Designing a nanobody against an HD-GYP domain protein

The target, an HD-GYP domain-containing protein from Terrabacteria group bacterium ANGP1: MKAVRHHHERYDGMGYPDGLRGEQIPLGARILAVADTFDAMTSERPYRAAMSDEAACAEIERCKGTQFDPEVADAFLRTRKSVSVVA

The starting nanobody: QVQLQESGGGLVQPGGSLTLSCAASGYTDRILMMGWFRQAPGKENEGVAAISVKYGFTTYADSVKGRFTISRDNAKDTVYLRMNSLKPEDTAIYYCASIANDPETGEREWYWGQGTQVTVSS

Structure prediction before any mutation:
């Protein structure tokens, strides 16, 4: 099973390649969907400047239940709140 | 390629506890996710728990929430599954799995351990 095949799937089923939704998406792919999106938003790209960590987290929060598994997104966001408080 | 070795399976009474370990070797700096899957007799393989290597966040199947905890020791490239309040329904072969960037193909690939048996019985 190739993880790359489904990392563009959306939790609401509007993604690709197979249009998987919810629990049809393997747990590992749901984890990577959040992590990859945060990395993409916070990394400098030829086509756009990097977002701040705070702005990226706000976008992940906004996309819970649509792009992302809400429990996975919340788990990610909790780690960022801990890092922000300590740092 | 990434190699995964599970340990810690065994026989335990209902209500008991067990901790599984999975040691990764080979290109471990390319691992993106590690997790546990299980297959009970006559059932399909199901995801149990997963952890992001870079960010440390976790997710669990509904059937194990509140009872199982996945954790990772970055220094040892090892993930653990602490299983508490075990039930007969948890009886299965438990497989460690990872997703990593394969240096030879340039693609993300799944890697699987050989599995370790967990039996919950009186």
């Amino acid at each position: 099973m190739k993880a790359v095949r489904h990392h563009h799937e959306r939790y609401d089923g509007m993604g690709y390649p197979d249009g998987l939704r919810g629990e049809q998406i393997p747990l590992g792919a749901r984890i990577l969907a959040v992590a990859d999106t945060f990395d993409a938003m916070t990394s400098e790209r030829p086509y756009r400047a990097a977002m701040s960590d705070e702005a990226a987290c706000a976008e992940i929060e906004r996309c819970k239940g649509t792009q992302f598994d809400p429990e996975v997104a919340d788990a990610f966001l909790r780690t960022r709140k801990s890092v922000s408080v300590v740092a | 390629q990434v190699q995964l070795q599970e340990s810690g399976g065994g026989l335990v009474q209902p209500g008991g506890s067990l901790t599984l370990s999975c040691a990764a070797s080979g290109y471990t700096d390319r691992i993106l996710m590690m997790g546990w899957f299980r297959q009970a007799p006559g059932k399909e393989n199901e995801g149990v728990a997963a952890i992001s290597v870079k960010y440390g966040f976790t997710t669990y199947a509904d059937s194990v929430k509140g009872r199982f905890t996945i954790s990772r020791d970055n220094a040892k490239d090892t993930v653990y599954l602490r299983m508490n309040s075990l039930k007969p329904e948890d009886t299965a072969i438990y497989y460690c799995a990872s997703i990593a960037n394969d240096p030879e193909t340039g693609e993300r690939e799944w890697y699987w351990g050989q599995g370790t048996q967990v039996t919950v019985s009186s």

The site is mostly helical. It has a hydrophobic face formed by target Leu27, Ile31, Leu32, Ala35, Val72 and Phe76, with acidic Asp36, Asp39 and Glu71 nearby and the target's N-terminal loop alongside. All structures and binding outcomes here come from a structure prediction model, and none has been tested in an assay.

Each step mutates the current lead, the best design so far, and is compared with it. Residues belong to the nanobody unless marked as the target's, and are numbered sequentially along each chain rather than by an antibody scheme.

What does Y55N/G56M/I99T, spanning CDR2 and CDR3, do to the starting design?

Result: It is predicted to bind much worse, and the model cannot place it reliably. Tyr55 lies against target Ala35, Phe38 and Phe76 and hydrogen-bonds to target Asp39, while Ile99 meets target Ala3, Gly28 and Leu32. Smaller polar residues probably cover these surfaces poorly. Met56 also adds bulk where glycine had no stable contact.

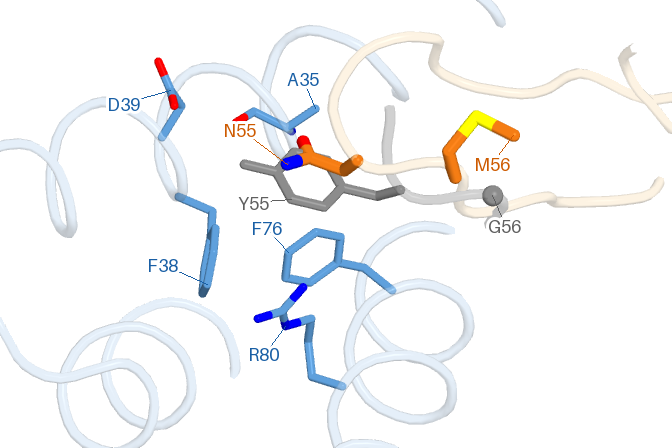
Y55N and G56M near target Phe38, Asp39 and Phe76, with old side chains gray, new ones orange and target residues blue. The close-ups each come from a single predicted structure, whose polar contacts are dashed; a bond that most other predictions lack is treated as absent in the text.

How does S52K/F57M/E107L fare?

Result: Predicted affinity is far lower, with no dependable pose. Phe57 sits among target Ile31, Val34, Ala35, Val72, Ala75 and Phe76, a pocket that flexible methionine may fill less well. Lys52 puts a long, charged chain where serine grazed target Ile31, and Leu107 cannot keep the salt bridge to target Lys2.

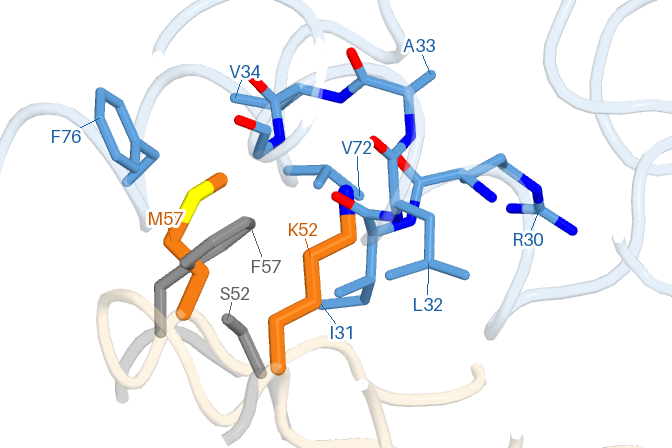
F57M and S52K overlaid on the earlier pose, near target Ile31, Ala35 and Phe76.

What about I99H/W110Y, both in CDR3?

Result: The pair is predicted to be helpful and becomes the current lead. His99 keeps only target Leu32, and Tyr110 keeps target Ala3 but lets go of target Met1. Arg108 newly reaches target Leu32, but the contacts do not readily explain the gain.

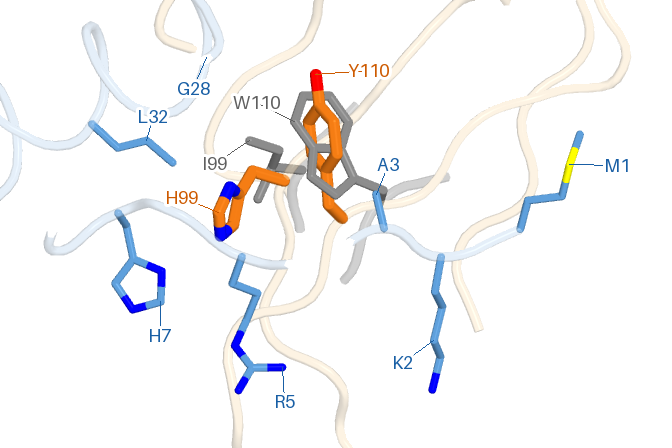
W110Y and I99H near target Met1, Ala3 and Leu32.

What happens with Y55G/D102R/Y110N?

Result: This variant is much less likely to bind, by the model, and its position is uncertain. Glycine removes both the ring and the hydroxyl of Tyr55, and Asn110 replaces the ring beside target Ala3. Asp102 had no stable contact, so the lost aromatics are the likelier cause.

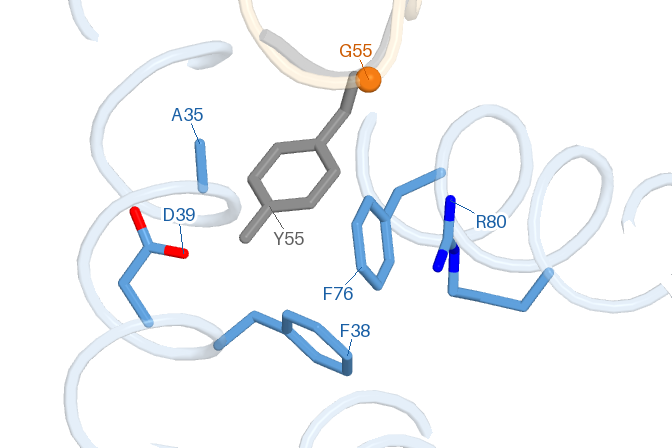
Y55G overlaid on the earlier pose, near target Phe38, Asp39 and Phe76.

How does Y55D/H99W compare?

Result: It is predicted to be very harmful, leaving no reliable pose. Asp55 would bring a negative charge toward target Asp39, formerly the tyrosine's hydrogen-bond partner. Trp99 may also be too bulky beside target Leu32.

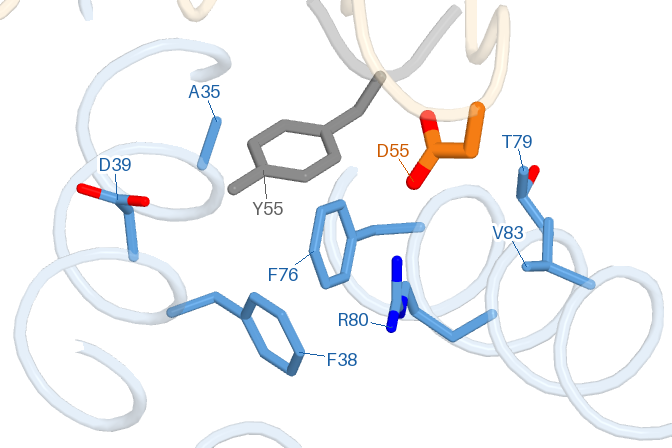
Y55D near target Phe38, Asp39 and Phe76.

What if one ring replaces another, as in Y55H/F57Y?

Result: Predicted binding is much worse, and the placement is unclear. Histidine may be too short to reach target Asp39 as tyrosine does, and Tyr57 brings a hydroxyl to a nonpolar pocket. Being aromatic is evidently not enough for at least one of these positions.

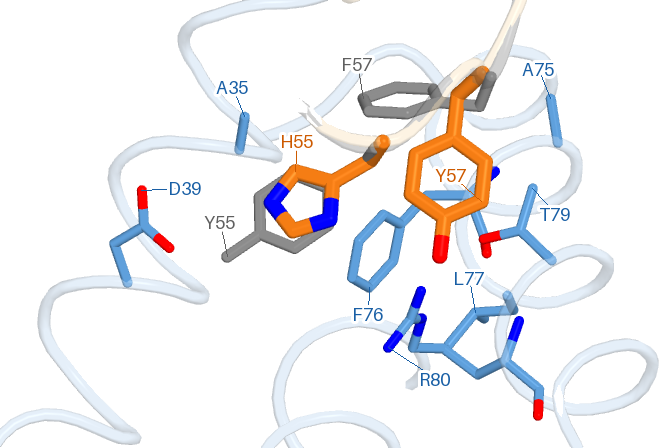
F57Y and Y55H overlaid on the earlier pose, near target Asp39, Ala75 and Phe76.

Where does S52R/T59P/Y110R lead?

Result: Predicted affinity falls sharply, and no trustworthy pose emerges. Arginines replace residues beside hydrophobic target Ile31 and Ala3. Proline may also distort the strand where Thr59 meets target Leu27, Ile31 and Val72.

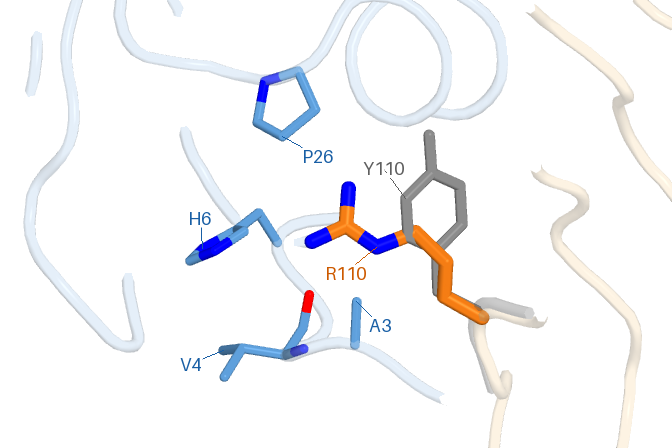
Y110R overlaid on the earlier pose, near target Ala3, Val4 and Pro26.

What is the effect of T59P/Y111W?

Result: The variant is predicted to bind worse. Pro59 loses target Leu27, and Phe57 slips off target Val72. Trp111 gains target Met1 and Lys2, and His99 gains target Gly28 and Ala29, but these apparently do not make up for a looser CDR2.

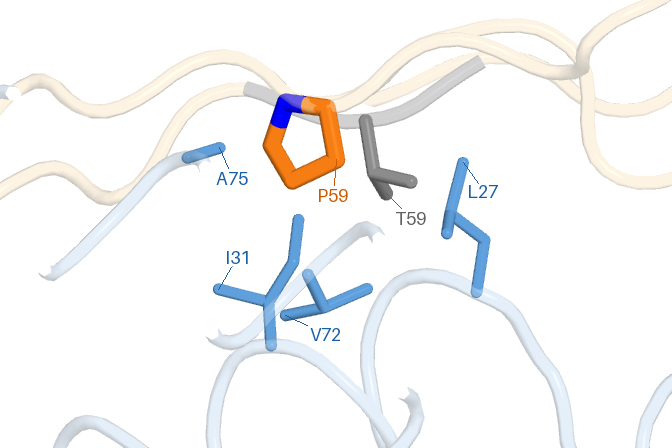
T59P near target Leu27, Ile31 and Val72.

How does the model treat T58V/H99D?

Result: The pair is predicted to be harmful. Val58 only brushes target Ile31 and Ala75, as threonine did. Asp99 still touches target Leu32, but Arg108 no longer does. A negative charge may suit this hydrophobic spot poorly.

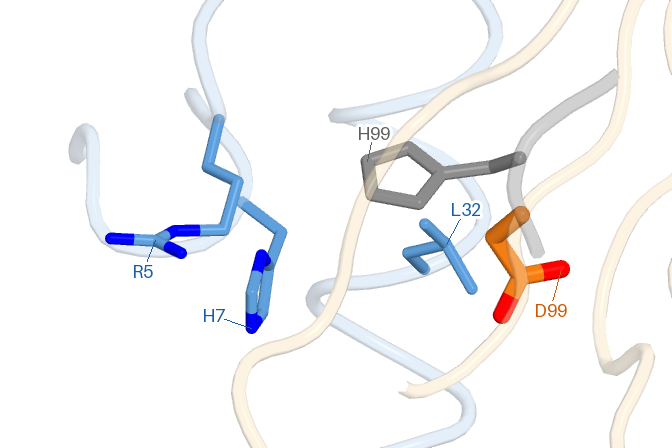
H99D near target Arg5, His7 and Leu32.

What comes of Y110R/Y111F?

Result: It is far less likely to bind, by the model, which finds no convincing placement. Tyr111 had no stable contact and loses only a hydroxyl. Suspicion therefore falls on Arg110, which replaces the ring against target Ala3 with a positive charge near target Lys2.

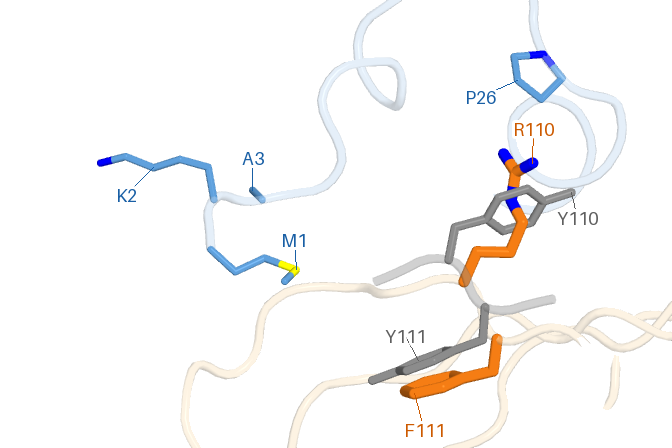
Y110R and Y111F near target Met1, Lys2 and Ala3.

Does S52T/F57Y/Y111W change the picture?

Result: Predicted affinity is much lower, with no reliable pose. Trp111 still allowed a pose when paired with Pro59, which points toward CDR2. The Tyr57 hydroxyl may not fit the pocket, or Thr52 may crowd target Ile31 and Ala35.

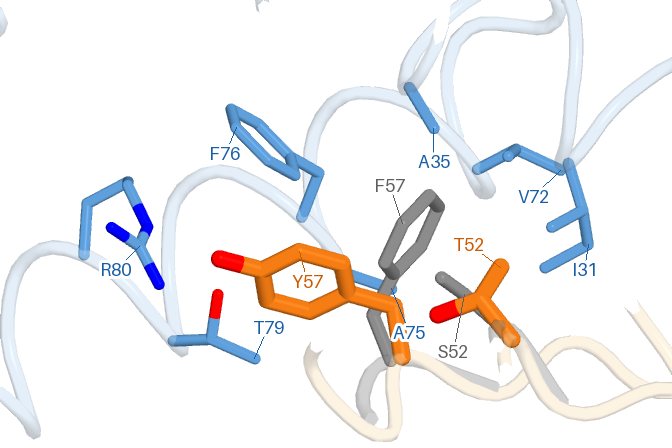
F57Y and S52T overlaid on the earlier pose, near target Ile31, Ala35 and Phe76.

What does T58A/E109Y do?

Result: It is predicted to bind better and takes over as the current lead. Ala58 stays at the fringe of target Ile31 and Ala75. Glu109 had no stable partner, whereas Tyr109 rests against target Lys2. A ring lying along the lysine's hydrocarbon stem could explain the gain, though Ala58 may contribute.

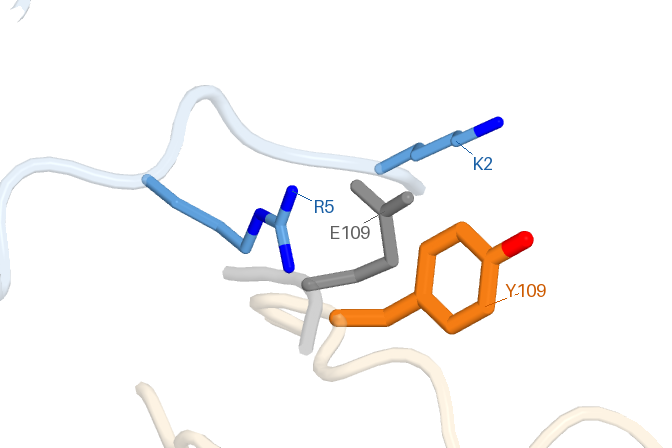
E109Y near target Lys2 and Arg5.

How does K54R/F57P turn out?

Result: The pair is predicted to be very harmful, and the pose becomes uncertain. Arginine could in principle preserve the salt bridge from Lys54 to target Asp39. Proline seems the greater problem, since it vacates much of the Phe57 pocket and constrains the backbone.

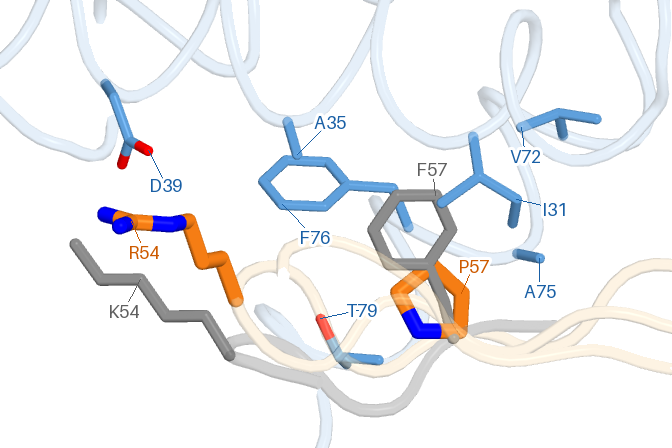
F57P and K54R overlaid on the earlier pose, near target Asp39, Val72 and Phe76.

What about L32D/M33V/H99I, across CDR1 and CDR3?

Result: This design is much more likely to bind, by the model, and becomes the current lead. Asp32 remains peripheral, and Val33 keeps target Ile31 and Leu32 while giving up target Gly28. The restored Ile99 covers target Val4, Gly28 and Leu32.

Tyr109 gains target Ala3 as Tyr110 leaves it, and Arg108 now touches target Val4 and forms a backbone hydrogen bond with it. CDR3 seems to settle more closely along the target's N-terminus, though no single mutation can be credited.

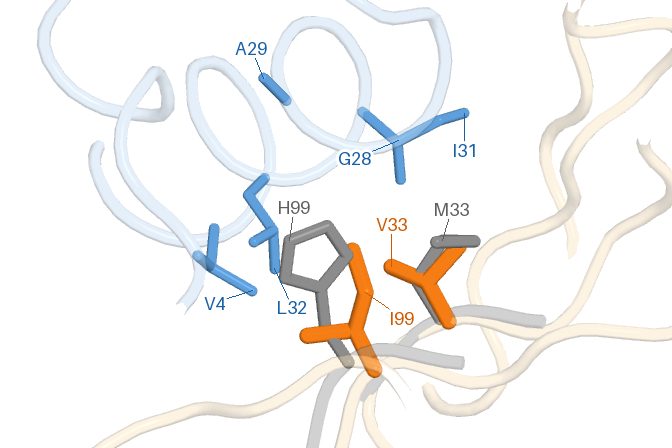
M33V and H99I near target Val4, Gly28, Ile31 and Leu32.

What happens when D32L/Y109E restores two starting residues?

Result: Predicted binding is far worse. Tyr109 spanned target Met1, Lys2 and Ala3, but glutamate keeps only the methionine. Ile99 loses target Val4, and Arg108 loses its backbone hydrogen bond and its contact with target Leu32. Binder Leu32 now touches target Leu32, and Ile99 and Tyr110 gain N-terminal contacts, apparently without compensating.

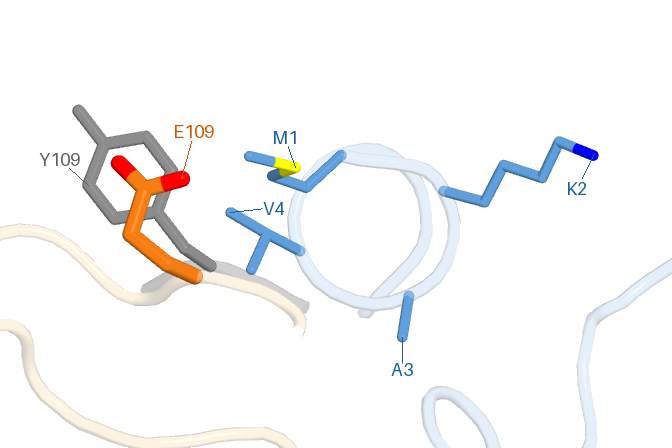
Y109E near target Met1, Lys2, Ala3 and Val4.

How does D32G/A50L fare?

Result: Predicted affinity is much lower. Leu50 adds target Ile31 to alanine's contact with target Leu27, Gly32 loses its faint touch on the target, and Tyr109 loses target Lys2. These modest changes hardly explain the drop, though leucine may crowd the interface or glycine loosen CDR1.

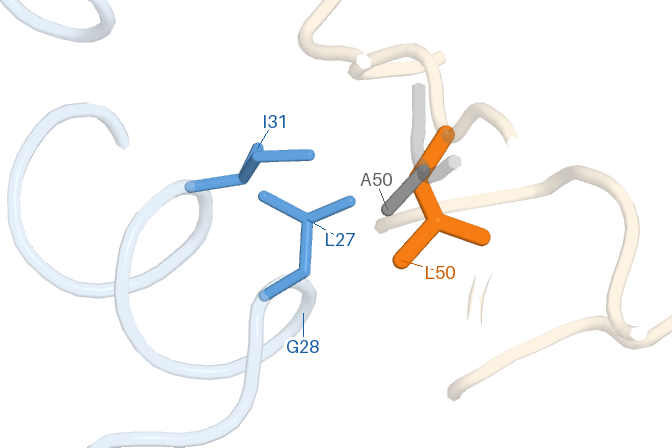
A50L near target Leu27, Gly28 and Ile31.

What is the outcome of F57L/Y110R?

Result: The variant is predicted to bind much worse. Leu57 stays in the pocket but misses target Val34 and Ala35, and Val33 loses target Ile31. Arg110 keeps the backbone hydrogen bond to target Lys2 but lacks the tyrosine's contact with target Val4. Both mutations appear to leave hydrophobic surface uncovered.

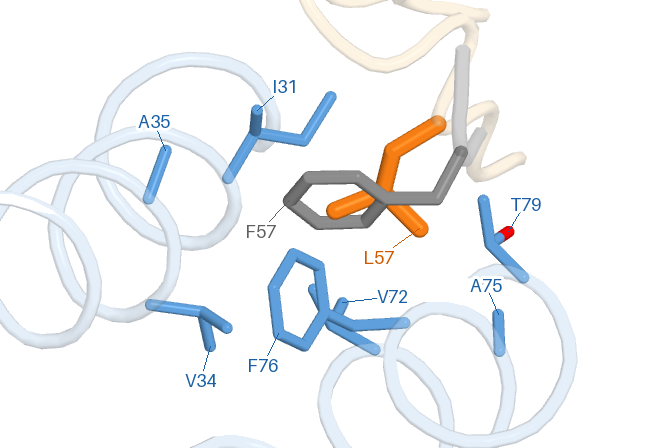
F57L near target Val34, Ala35, Val72 and Phe76.

The best design overall comes from the L32D/M33V/H99I step and differs from the start by L32D/M33V/T58A/E109Y/W110Y. It is predicted to bind far better than the starting nanobody, with a confidently modelled interface.

Its sequence: QVQLQESGGGLVQPGGSLTLSCAASGYTDRIDVMGWFRQAPGKENEGVAAISVKYGFATYADSVKGRFTISRDNAKDTVYLRMNSLKPEDTAIYYCASIANDPETGERYYYWGQGTQVTVSS

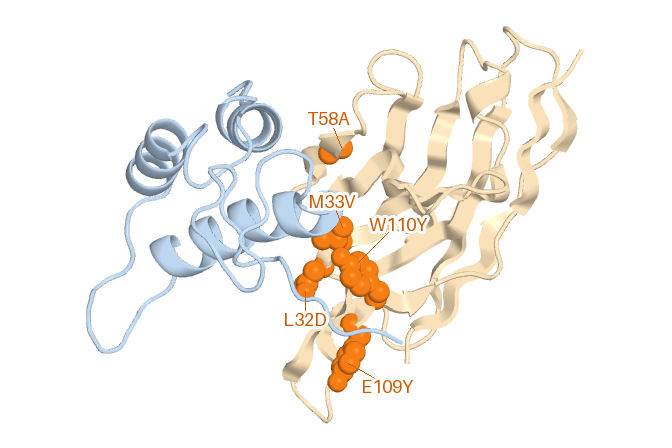
The whole final complex, with the target pale blue, the binder pale orange and side chains that differ from the start as orange spheres.

On this target, the predictions favor a CDR2 that covers the helical face: Phe57 in the hydrophobic pocket, Tyr55 supplying a ring and a hydrogen bond to target Asp39, and Thr59 against target Leu27, Ile31 and Val72. Compact nonpolar side chains at 33, 50 and 99 complete that surface. Around it, positively charged Lys54, Lys65 and Arg108 pair with target Asp39, Glu71 and Asp36, respectively.

They also favor a CDR3 that follows the target's N-terminus, with tyrosines at 109 to 111 and backbone hydrogen bonds from Arg108 and Tyr110. They disfavor replacing Tyr55 or Phe57, and introducing proline at 59, aspartate at 99, arginine at 110, or larger side chains at 50 and 52. Because every step combines mutations, these preferences are inferences, firmest where the same position recurs.